Antibody variants against methylmalonyl-CoA mutase

Target, methylmalonyl-CoA mutase (residues written without a prefix): MASGRHVRIMIAKLGLDGHDRGAKVLASLLRAEGYEVIYLGLYNTPEMLIQSAIQEDVDMVGISFHSGEHLTLTPLVMQELHKQEADDLPVIIGGIIPPEDEEKLLEMGVSRVFRGSLAREVIEYLDDYFSTKGP

Starting antibody Fv (heavy chain H: and light chain L:, each numbered sequentially): VH: QVQLVQSGAEVKKPGASVKVSCKASGYFFRDYYINWMRQAPGQGLEWMGWISINNGATTYADKFQGRVTFTLDTSISTAYMELSRLRSDDTAVYYCARSRPFALLFKYWGQGTLVTVSS VL: DVVMTQSPLSLPVTLGQPASISCRSSQSLLRYGTFNFLHWYLQKPGQSPQLLIYLASNRESGVPDRFSGSGSGTDFTLKISRVEAEDVGVYYCMQGVNGTGTFGQGTKLEIK

This is the structural model for those sequences.
């Protein structure tokens, strides 16, 4: 019987970005590593994302961008975090992110940006973040 | 809820240094800045700068550059502000406040620490 | 450096009457197309500042709906539709663009 803390990660895409294959693969690989993963799917608004994250009591939100909306939608996510009193909820971003935009996203309070990263790099980050050990 | 508790009042002589602490209750979330403000008696609020909990990076307002140092001890969820070469016009209440980097929004403030600089 | 200018600096108001405070910045505070990085704080006597309005027009949780914020770019206004005794204190606008902060000089609201 499993006991102890289970880390719950929400993975989502926002806006009109329909590119979901990489996010689904990441969700599957995270589950294989022992993370509980809620894949929220496509076409979420920032408000819907944060409401869902609170309702599901997740430990982190991951957002995948492939259509260039990351600078427009990420500030709306940060506003919703404050508005819904979820300021302690970490947000990570991945997908197709230009190099010059990474620092801008970090300045918005994003915990980490993964530019074209392999799933292994995301897993290593999460293991460190939550103090989960093992390759 | 989130609470920032600052160290007690201090009396210093000109030329000395002061170090004010700001302890956060609960989790010391990596993506926050700890900002420092001050308020001289009868005067307005003045932003002094911030320190990033994530990587220890600092930004100091120009007026304080070279005299102020921000540090962290994340093991006890505490931020510090040290102001050196004190002058009488450094007499003020010093506040810490927590923000995300986005827009420097200060919802949670410490109670303030009075620093009096007098000969 | 962004300079923030408030007017008036002193605002005596009769109970139940409206109040209006202006804040002007030396640079546009508009960021990411739609966000004005301008916040309003109230410091009541003997207290730490408290957040009233964030991002120019959003009321913080627990703030009465008689407070409203408006404006964009460089010109911003805080309005109180009907002043109550508990509204006494100093009001500050504050900008947060470019990872730096600047407060206005403050507006002291008093009941006459």
């Amino acid at each position: 019987m499993a006991s102890g803390r289970h880390v719950r990660i929400m993975i989502a895409k926002l806006g009109l970005d329909g590119h979901d294959r990489g996010a689904k693969v990441l969700a599957s690989l995270l589950r294989a590593e022992g993370y509980e993963v809620i894949y929220l799917g496509l076409y979420n608004t920032p408000e819907m994302l944060i409401q869902s994250a609170i309702q599901e009591d997740v430990d982190m939100v991951g957002i995948s961008f492939h259509s260039g909306e990351h600078l427009t939608l990420t500030p709306l996510v940060m506003q919703e975090l404050h508005k819904q009193e979820a300021d302690d909820l970490p947000v990570i971003i991945g997908g197709i992110i230009p190099p010059e935009d990474e620092e801008k996203l970090l300045e918005m309070g994003v915990s980490r940006v993964f530019r074209g990263s392999l799933a292994r790099e995301v897993i290593e980050y999460l293991d460190d973040y939550f103090s989960t050990k093992g390759p | 809820q989130v609470q920032l508790v600052q160290s007690g009042a201090e009396v210093k002589k000109p030329g000395a240094s002061v170090k004010v602490s700001c302890k956060a209750s609960g989790y010391f979330f990596r993506d926050y800045y700890i900002n420092w403000m001050r308020q001289a008696p009868g005067q307005g609020l003045e932003w002094m700068g911030w320190i990033s909990i994530n990587n220890g990076a600092t930004t100091y307002a120009d007026k304080f550059q070279g005299r102020v140092t921000f540090t962290l001890d994340t093991s006890i969820s505490t931020a510090y502000m040290e102001l050196s070469r004190l002058r009488s016009d450094d007499t003020a209440v010093y506040y810490c406040a927590r923000s995300r980097p986005f827009a420097l929004l200060f919802k949670y403030w410490g109670q303030g620490t009075l620093v009096t600089v007098s000969s | 450096d962004v300079v923030m200018t408030q007017s008036p600096l002193s605002l005596p108001v009769t109970l139940g009457q409206p109040a209006s405070i202006s804040c002007r910045s030396s640079q546009s505070l508009l960021r990411y197309g739609t966000f004005n990085f301008l916040h309003w704080y109230l410091q009541k006597p003997g207290q730490s500042p408290q957040l009233l309005i964030y991002l120019a027009s959003n009321r913080e949780s627990g703030v009465p709906d008689r407070f409203s914020g408006s404006g964009s770019g460089t010109d911003f206004t805080l309005k109180i539709s009907r002043v109550e005794a508990e509204d006494v204190g100093v009001y500050y606008c504050m900008q947060g663009v470019n990872g730096t902060g600047t407060f206005g000089q403050g507006t002291k609201l008093e009941i006459k």

All structures and outcomes here are computed predictions, not measurements, and real binding may differ.

1. Q: What does H:Phe102 to Ile, in CDR-H3, do to the starting design, our reference?
A: The modelled interaction gets much weaker. The Phe ring rests against the target's Pro75, Met78 and Met108, whereas the Ile variant cannot be placed reliably. This hydrophobic patch probably needs a broad ring that a smaller, branched side chain cannot replace. The reference stays.

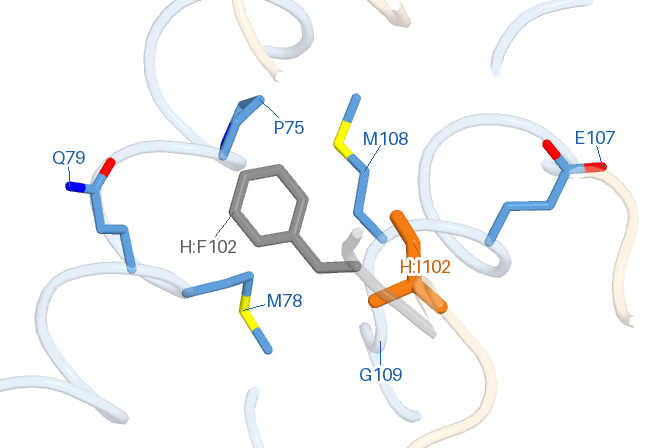
H:Phe102 (gray) to Ile (orange), with target residues including Pro75, Met78 and Met108 in blue. Dashes in these pictures mark polar contacts in a single prediction; a bond that most other predictions lack is treated as absent in the text.

2. Q: How does H:Tyr32 to His, in CDR-H1, fare?
A: It strengthens the modelled interaction and becomes the reference. Like Tyr, His lies against Asp87 and hydrogen-bonds to its backbone, though the bond to Asp88 goes. Elsewhere, H:Lys107 gains a salt bridge to Glu85 and H:Phe29 reaches Leu89, while L:Ser61 releases Glu85 and H:Pro101 leaves Glu107. The smaller ring may let the antibody settle better against this acidic loop.

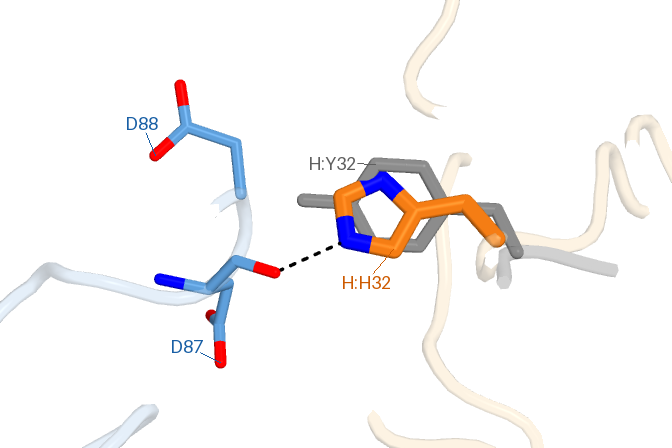
H:Tyr32 to His, beside target Asp87 and Asp88.

3. Q: What follows from H:Arg30 to Asn, H:Pro101 to Leu, L:Phe35 to His and L:Tyr54 to Phe?
A: A much weaker modelled interaction, so none is kept. In the reference, H:Arg30 touches Tyr129, H:Pro101 meets Gly109, L:Phe35 covers Pro75, Leu76 and Gln79, and L:Tyr54 meets His82. The variant has no dependable pose. Losing proline may loosen CDR-H3, but the four effects cannot be separated.

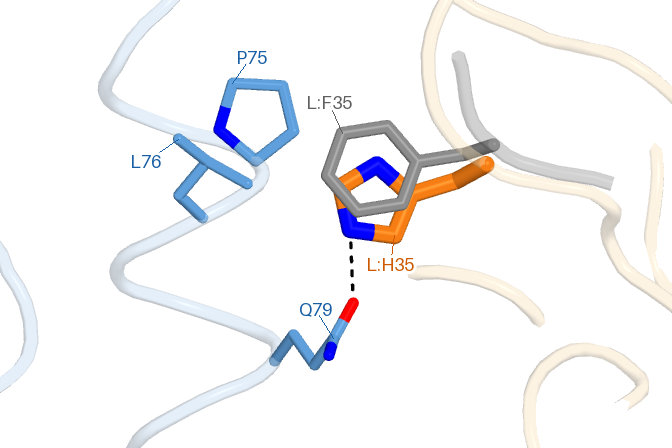
L:Phe35 to His, with target Pro75, Leu76 and Gln79.

4. Q: What happens with H:Phe29 to Ser and H:Asp31 to Glu, both in CDR-H1?
A: The modelled interaction gets much stronger, and both enter the reference. H:Phe29 lies against Asp88, Leu89 and Pro90, while Ser only grazes Asp88. H:Glu31 keeps Asp's hydrogen bond to Ser111, adds one to Tyr129 and contacts Pro90. Its extra methylene plausibly supplies the reach, although neither substitution is tested alone.

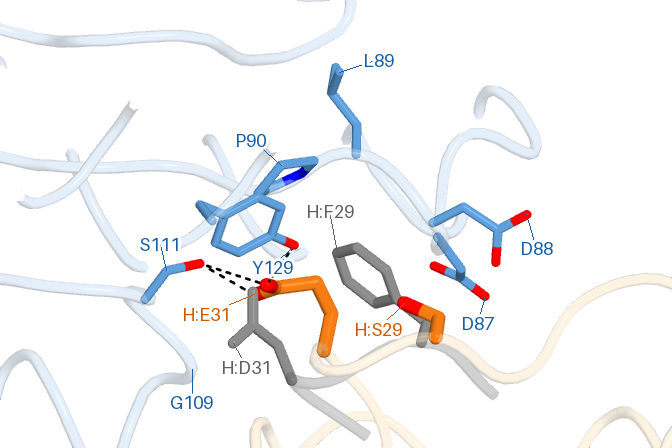
H:Asp31 to Glu and H:Phe29 to Ser, near target Asp88, Pro90, Ser111 and Tyr129.

5. Q: What about H:Glu31 to Gln, H:His32 to Asn, H:Lys107 to Arg and L:Thr100 to Arg?
A: Together they make the modelled interaction much weaker, and the reference holds. H:Gln31 still bonds to Tyr129 but trades Ser111 for the Asp88 backbone. H:Asn32 bonds to Asp88 instead of the Asp87 backbone, and H:Arg107 moves the salt bridge from Glu85 to Asp87. Neither residue at L:100 makes lasting contact. H:Arg100 also loses its bond to Gly109, and L:Glu60 its bond to His82, so the rearranged polar network may fit less well despite its new contacts.

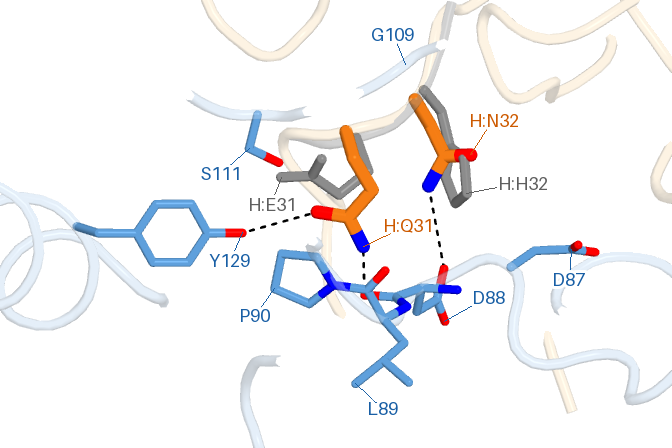
H:Glu31 to Gln and H:His32 to Asn, near target Asp87, Asp88, Ser111 and Tyr129.

6. Q: How do H:Leu105 to Lys and H:Lys107 to Leu, in CDR-H3, compare with the reference?
A: The modelled interaction is far weaker, and both are dropped. The original residues both touch His82, and H:Lys107 pairs with Glu85. No reliable pose emerges for the swap, which probably puts charge where nonpolar packing is favored while removing a salt bridge.

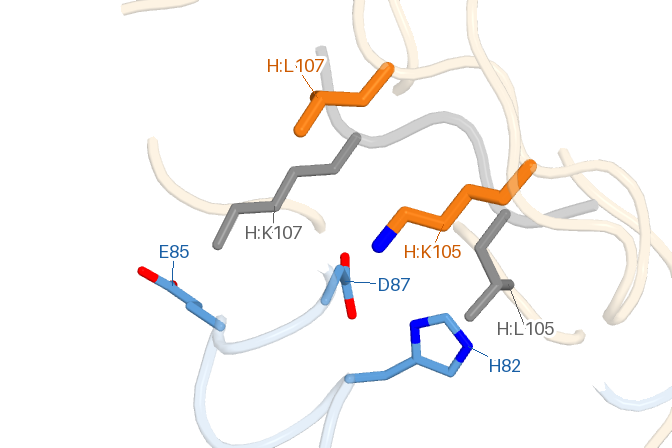
H:Leu105 to Lys and H:Lys107 to Leu, with target His82, Glu85 and Asp87.

7. Q: What comes of H:Phe102 to Val, L:Tyr32 to Phe, L:Phe35 to Asn and L:Glu60 to Gln?
A: The modelled interaction weakens sharply, leaving the reference in place. There, the three rings surround Pro75, with H:Phe102 and L:Tyr32 also reaching Met108, and L:Glu60 hydrogen-bonds to His82. The variant's placement is uncertain. Reduced hydrophobic cover would fit variant 1, though no single substitution can be blamed.

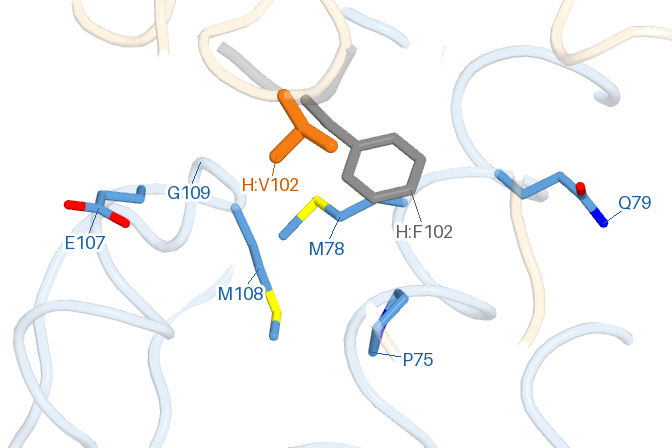
H:Phe102 to Val, overlaid on the reference pose near target Pro75, Met78 and Met108.

8. Q: What does H:Arg100 to Thr do in CDR-H3?
A: It makes the modelled interaction much weaker, so Arg stays. Arg hydrogen-bonds to the backbones of Asp87, Leu89 and Gly109, while Thr merely leans on Asp87. A long side chain ending in several hydrogen-bond donors can bridge separate backbone carbonyls, and Thr is presumably too short. New contacts with Gln79 elsewhere do not compensate.

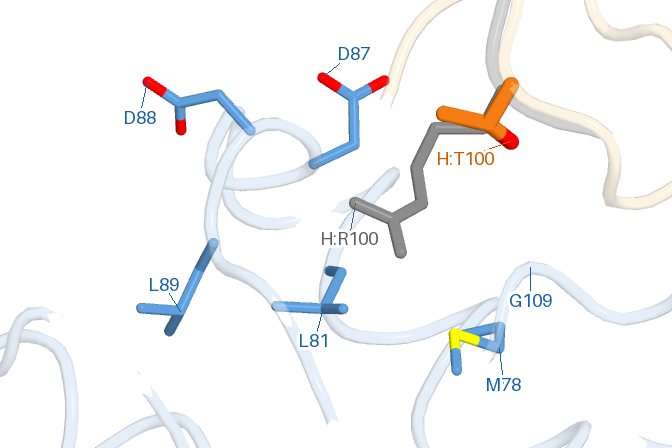
H:Arg100 to Thr, near target Asp87, Leu89 and Gly109.

9. Q: And H:Glu31 to Tyr, in CDR-H1?
A: The modelled interaction gets far weaker, and Glu is retained. Glu fits against Pro90 while bonding to Ser111 and Tyr129, but with Tyr no trustworthy pose appears. A bulky, neutral ring probably cannot engage both hydroxyl-bearing residues as a flexible carboxylate can.

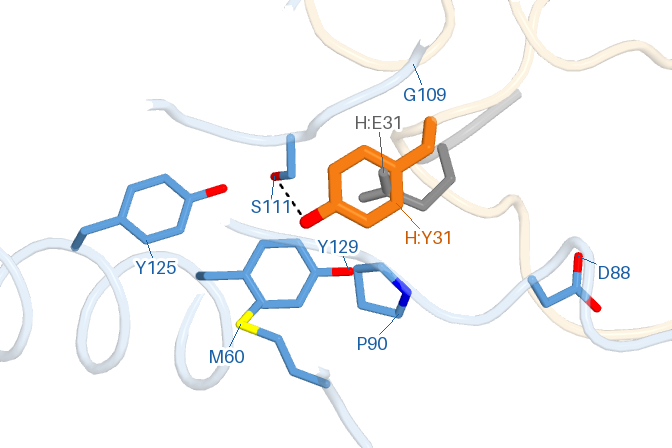
H:Glu31 to Tyr, near target Pro90, Ser111 and Tyr129.

10. Q: What is the effect of H:Arg100 to Gly with H:Leu105 to Met?
A: The pair greatly weakens the modelled interaction and is set aside. Gly has no side chain to reach the Asp87, Leu89 and Gly109 backbones, which could suffice to explain this, given variant 8. With the pose unresolved, it is unclear whether Met can replace Leu against His82.

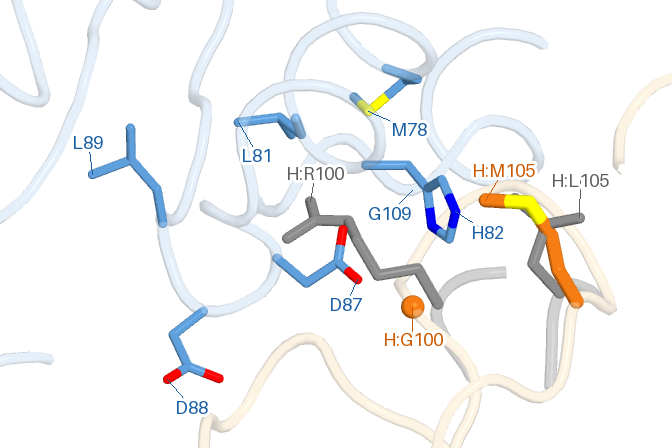
H:Arg100 to Gly and H:Leu105 to Met, overlaid on the reference pose near target His82, Asp87, Leu89 and Gly109.

11. Q: How does the framework substitution L:Tyr54 to Ser fare?
A: The modelled interaction becomes much weaker, so Tyr remains. Its ring sits against His82, on a target helix, which Ser scarcely reaches. L:Glu60 gains packing there but apparently cannot stand in for a large aromatic side chain.

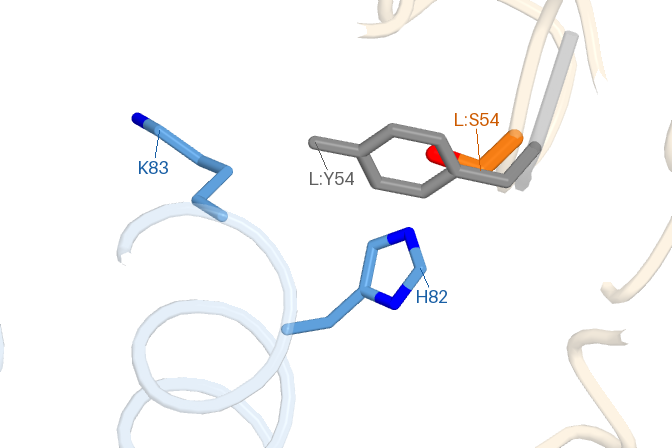
L:Tyr54 to Ser, beside target His82 and Lys83.

12. Q: What happens with H:Arg98 to Gln, at the base of CDR-H3?
A: A far weaker modelled interaction results, and the reference is unchanged. Arg only brushes Asp87 here and Gln makes no persistent contact, so these contacts do not explain the loss. Positive charge near the acidic loop may matter, since H:Arg98 forms a salt bridge with Asp88 in the starting design.

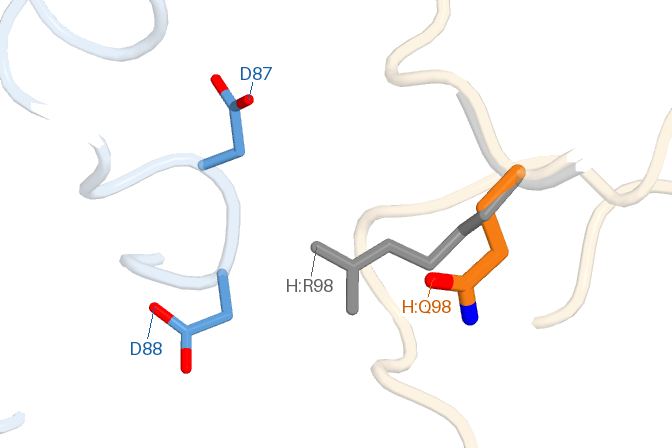
H:Arg98 to Gln, with target Asp87 and Asp88.

13. Q: What do H:His32 to Leu, H:Tyr33 to Ser, L:Gly33 to Glu and L:Phe35 to Leu do together?
A: They weaken the modelled interaction and are not kept. H:Leu32 touches Asp87 but lacks His's hydrogen bond to its backbone. L:Leu35 holds Pro75 and Leu76 but loses Gln79. Neither H:33 nor L:33 steadily contacts the target, before or after. The missing hydrogen bond is one possible cause among several.

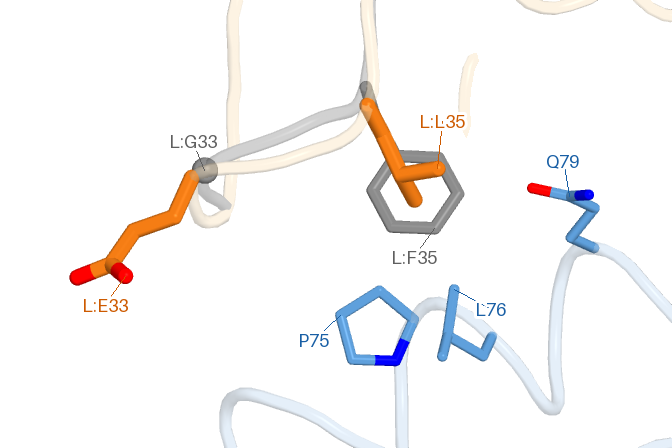
L:Phe35 to Leu and L:Gly33 to Glu, with target Pro75, Leu76 and Gln79.

14. Q: What about H:Asn54 to Ala, H:Ala103 to Phe, H:Leu105 to Ile and L:Phe35 to Leu?
A: The modelled interaction gets stronger, and all four join the reference. In CDR-H3, H:Phe103 lies against Met78 and Gln79, where Ala has no stable contact, and H:Ile105 preserves the packing against His82. L:Leu35 retains only Pro75, and H:54 stays uninvolved. H:His32 gains a bond to Asp88, while H:Lys107 leaves His82. The added ring may cover the helix better, but its contribution is not isolated.

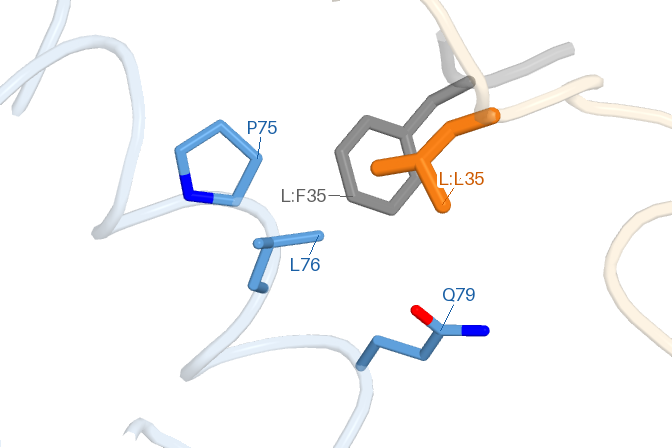
L:Phe35 to Leu, beside target Pro75, Leu76 and Gln79.

15. Q: What follows from H:Ser29 to Tyr, H:Glu31 to Asn, H:His32 to Tyr and L:Ser61 to Arg?
A: The modelled interaction is weaker, so the reference stands. The shorter H:Asn31 keeps Pro90 and Ser111 but misses Tyr129, H:Tyr32 lacks the bond to Asp88, and H:Arg100 releases the Leu89 backbone. These losses seem to outweigh the gains: H:Tyr29 rests on Asp88, H:Arg30 bonds to the Tyr129 backbone, and L:Arg61 replaces a hydrogen bond to Glu85 with a salt bridge.

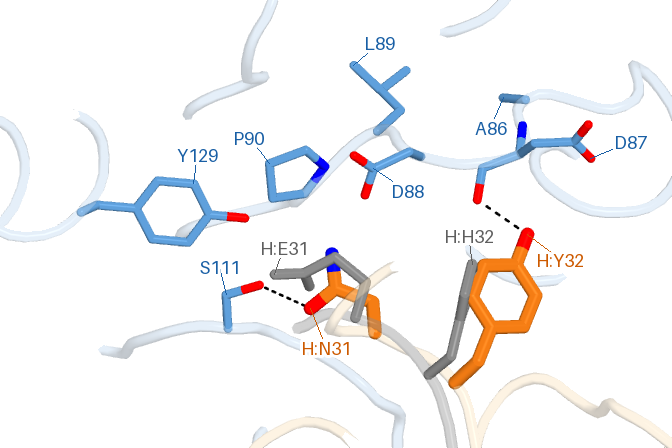
H:Glu31 to Asn and H:His32 to Tyr, near target Asp87, Asp88, Ser111 and Tyr129.

16. Q: How do H:Glu31 to Lys, H:Phe102 to Tyr, L:Tyr54 to Thr and L:Ser61 to Asn fare?
A: They leave the modelled interaction much weaker and are dropped. No credible pose is found. Lys reverses the charge facing Ser111 and Tyr129, Tyr brings a hydroxyl toward Met78 and Met108, Thr removes the ring against His82, and Asn alters a hydrogen-bond partner of Glu85. Any of these could contribute.

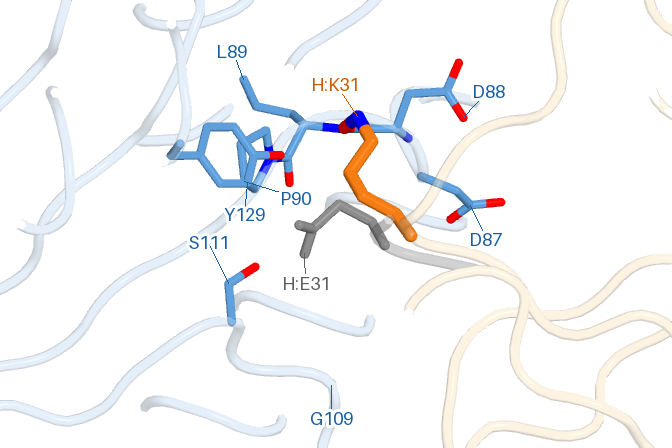
H:Glu31 to Lys, near target Pro90, Ser111 and Tyr129.

The best design overall is variant 14: VH: QVQLVQSGAEVKKPGASVKVSCKASGYFSREHYINWMRQAPGQGLEWMGWISIANGATTYADKFQGRVTFTLDTSISTAYMELSRLRSDDTAVYYCARSRPFFLIFKYWGQGTLVTVSS VL: DVVMTQSPLSLPVTLGQPASISCRSSQSLLRYGTLNFLHWYLQKPGQSPQLLIYLASNRESGVPDRFSGSGSGTDFTLKISRVEAEDVGVYYCMQGVNGTGTFGQGTKLEIK

Its modelled interaction is much stronger than the starting design's, and its interface is predicted with confidence. It carries H:Phe29 to Ser, H:Asp31 to Glu, H:Tyr32 to His, H:Asn54 to Ala, H:Ala103 to Phe, H:Leu105 to Ile and L:Phe35 to Leu.

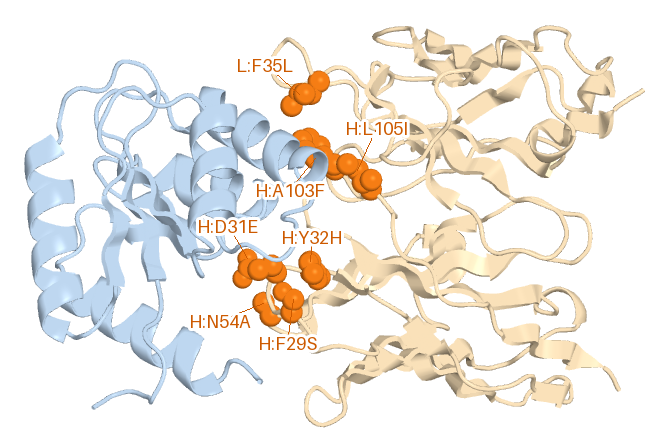
The whole final complex, with the target pale blue, the antibody pale orange and side chains that differ from the start as orange spheres.

On the target's helices, the predictions favor aromatic and nonpolar side chains. Single substitutions support Phe at H:102 against Pro75, Met78 and Met108, and Tyr at L:54 against His82. Combined substitutions suggest Phe at H:103 against Met78 and Gln79, Leu or Ile at H:105 beside His82, and Phe or Leu at L:35 over Pro75.

Along the target's loops, they favor polar groups with suitable reach and charge: Arg at H:100 for the Asp87, Leu89 and Gly109 backbones, and Arg at H:98 and His at H:32 near Asp87 and Asp88. Glu at H:31, which links Ser111 to the helical Tyr129, is favored together with Ser at H:29.

The predictions argue against shrinking the rings at H:102 or L:54, replacing H:Arg98 or H:Arg100 with shorter neutral residues, and placing a bulky ring at H:31. Less certainly, they disfavor moving the positive charge from H:107 to H:105.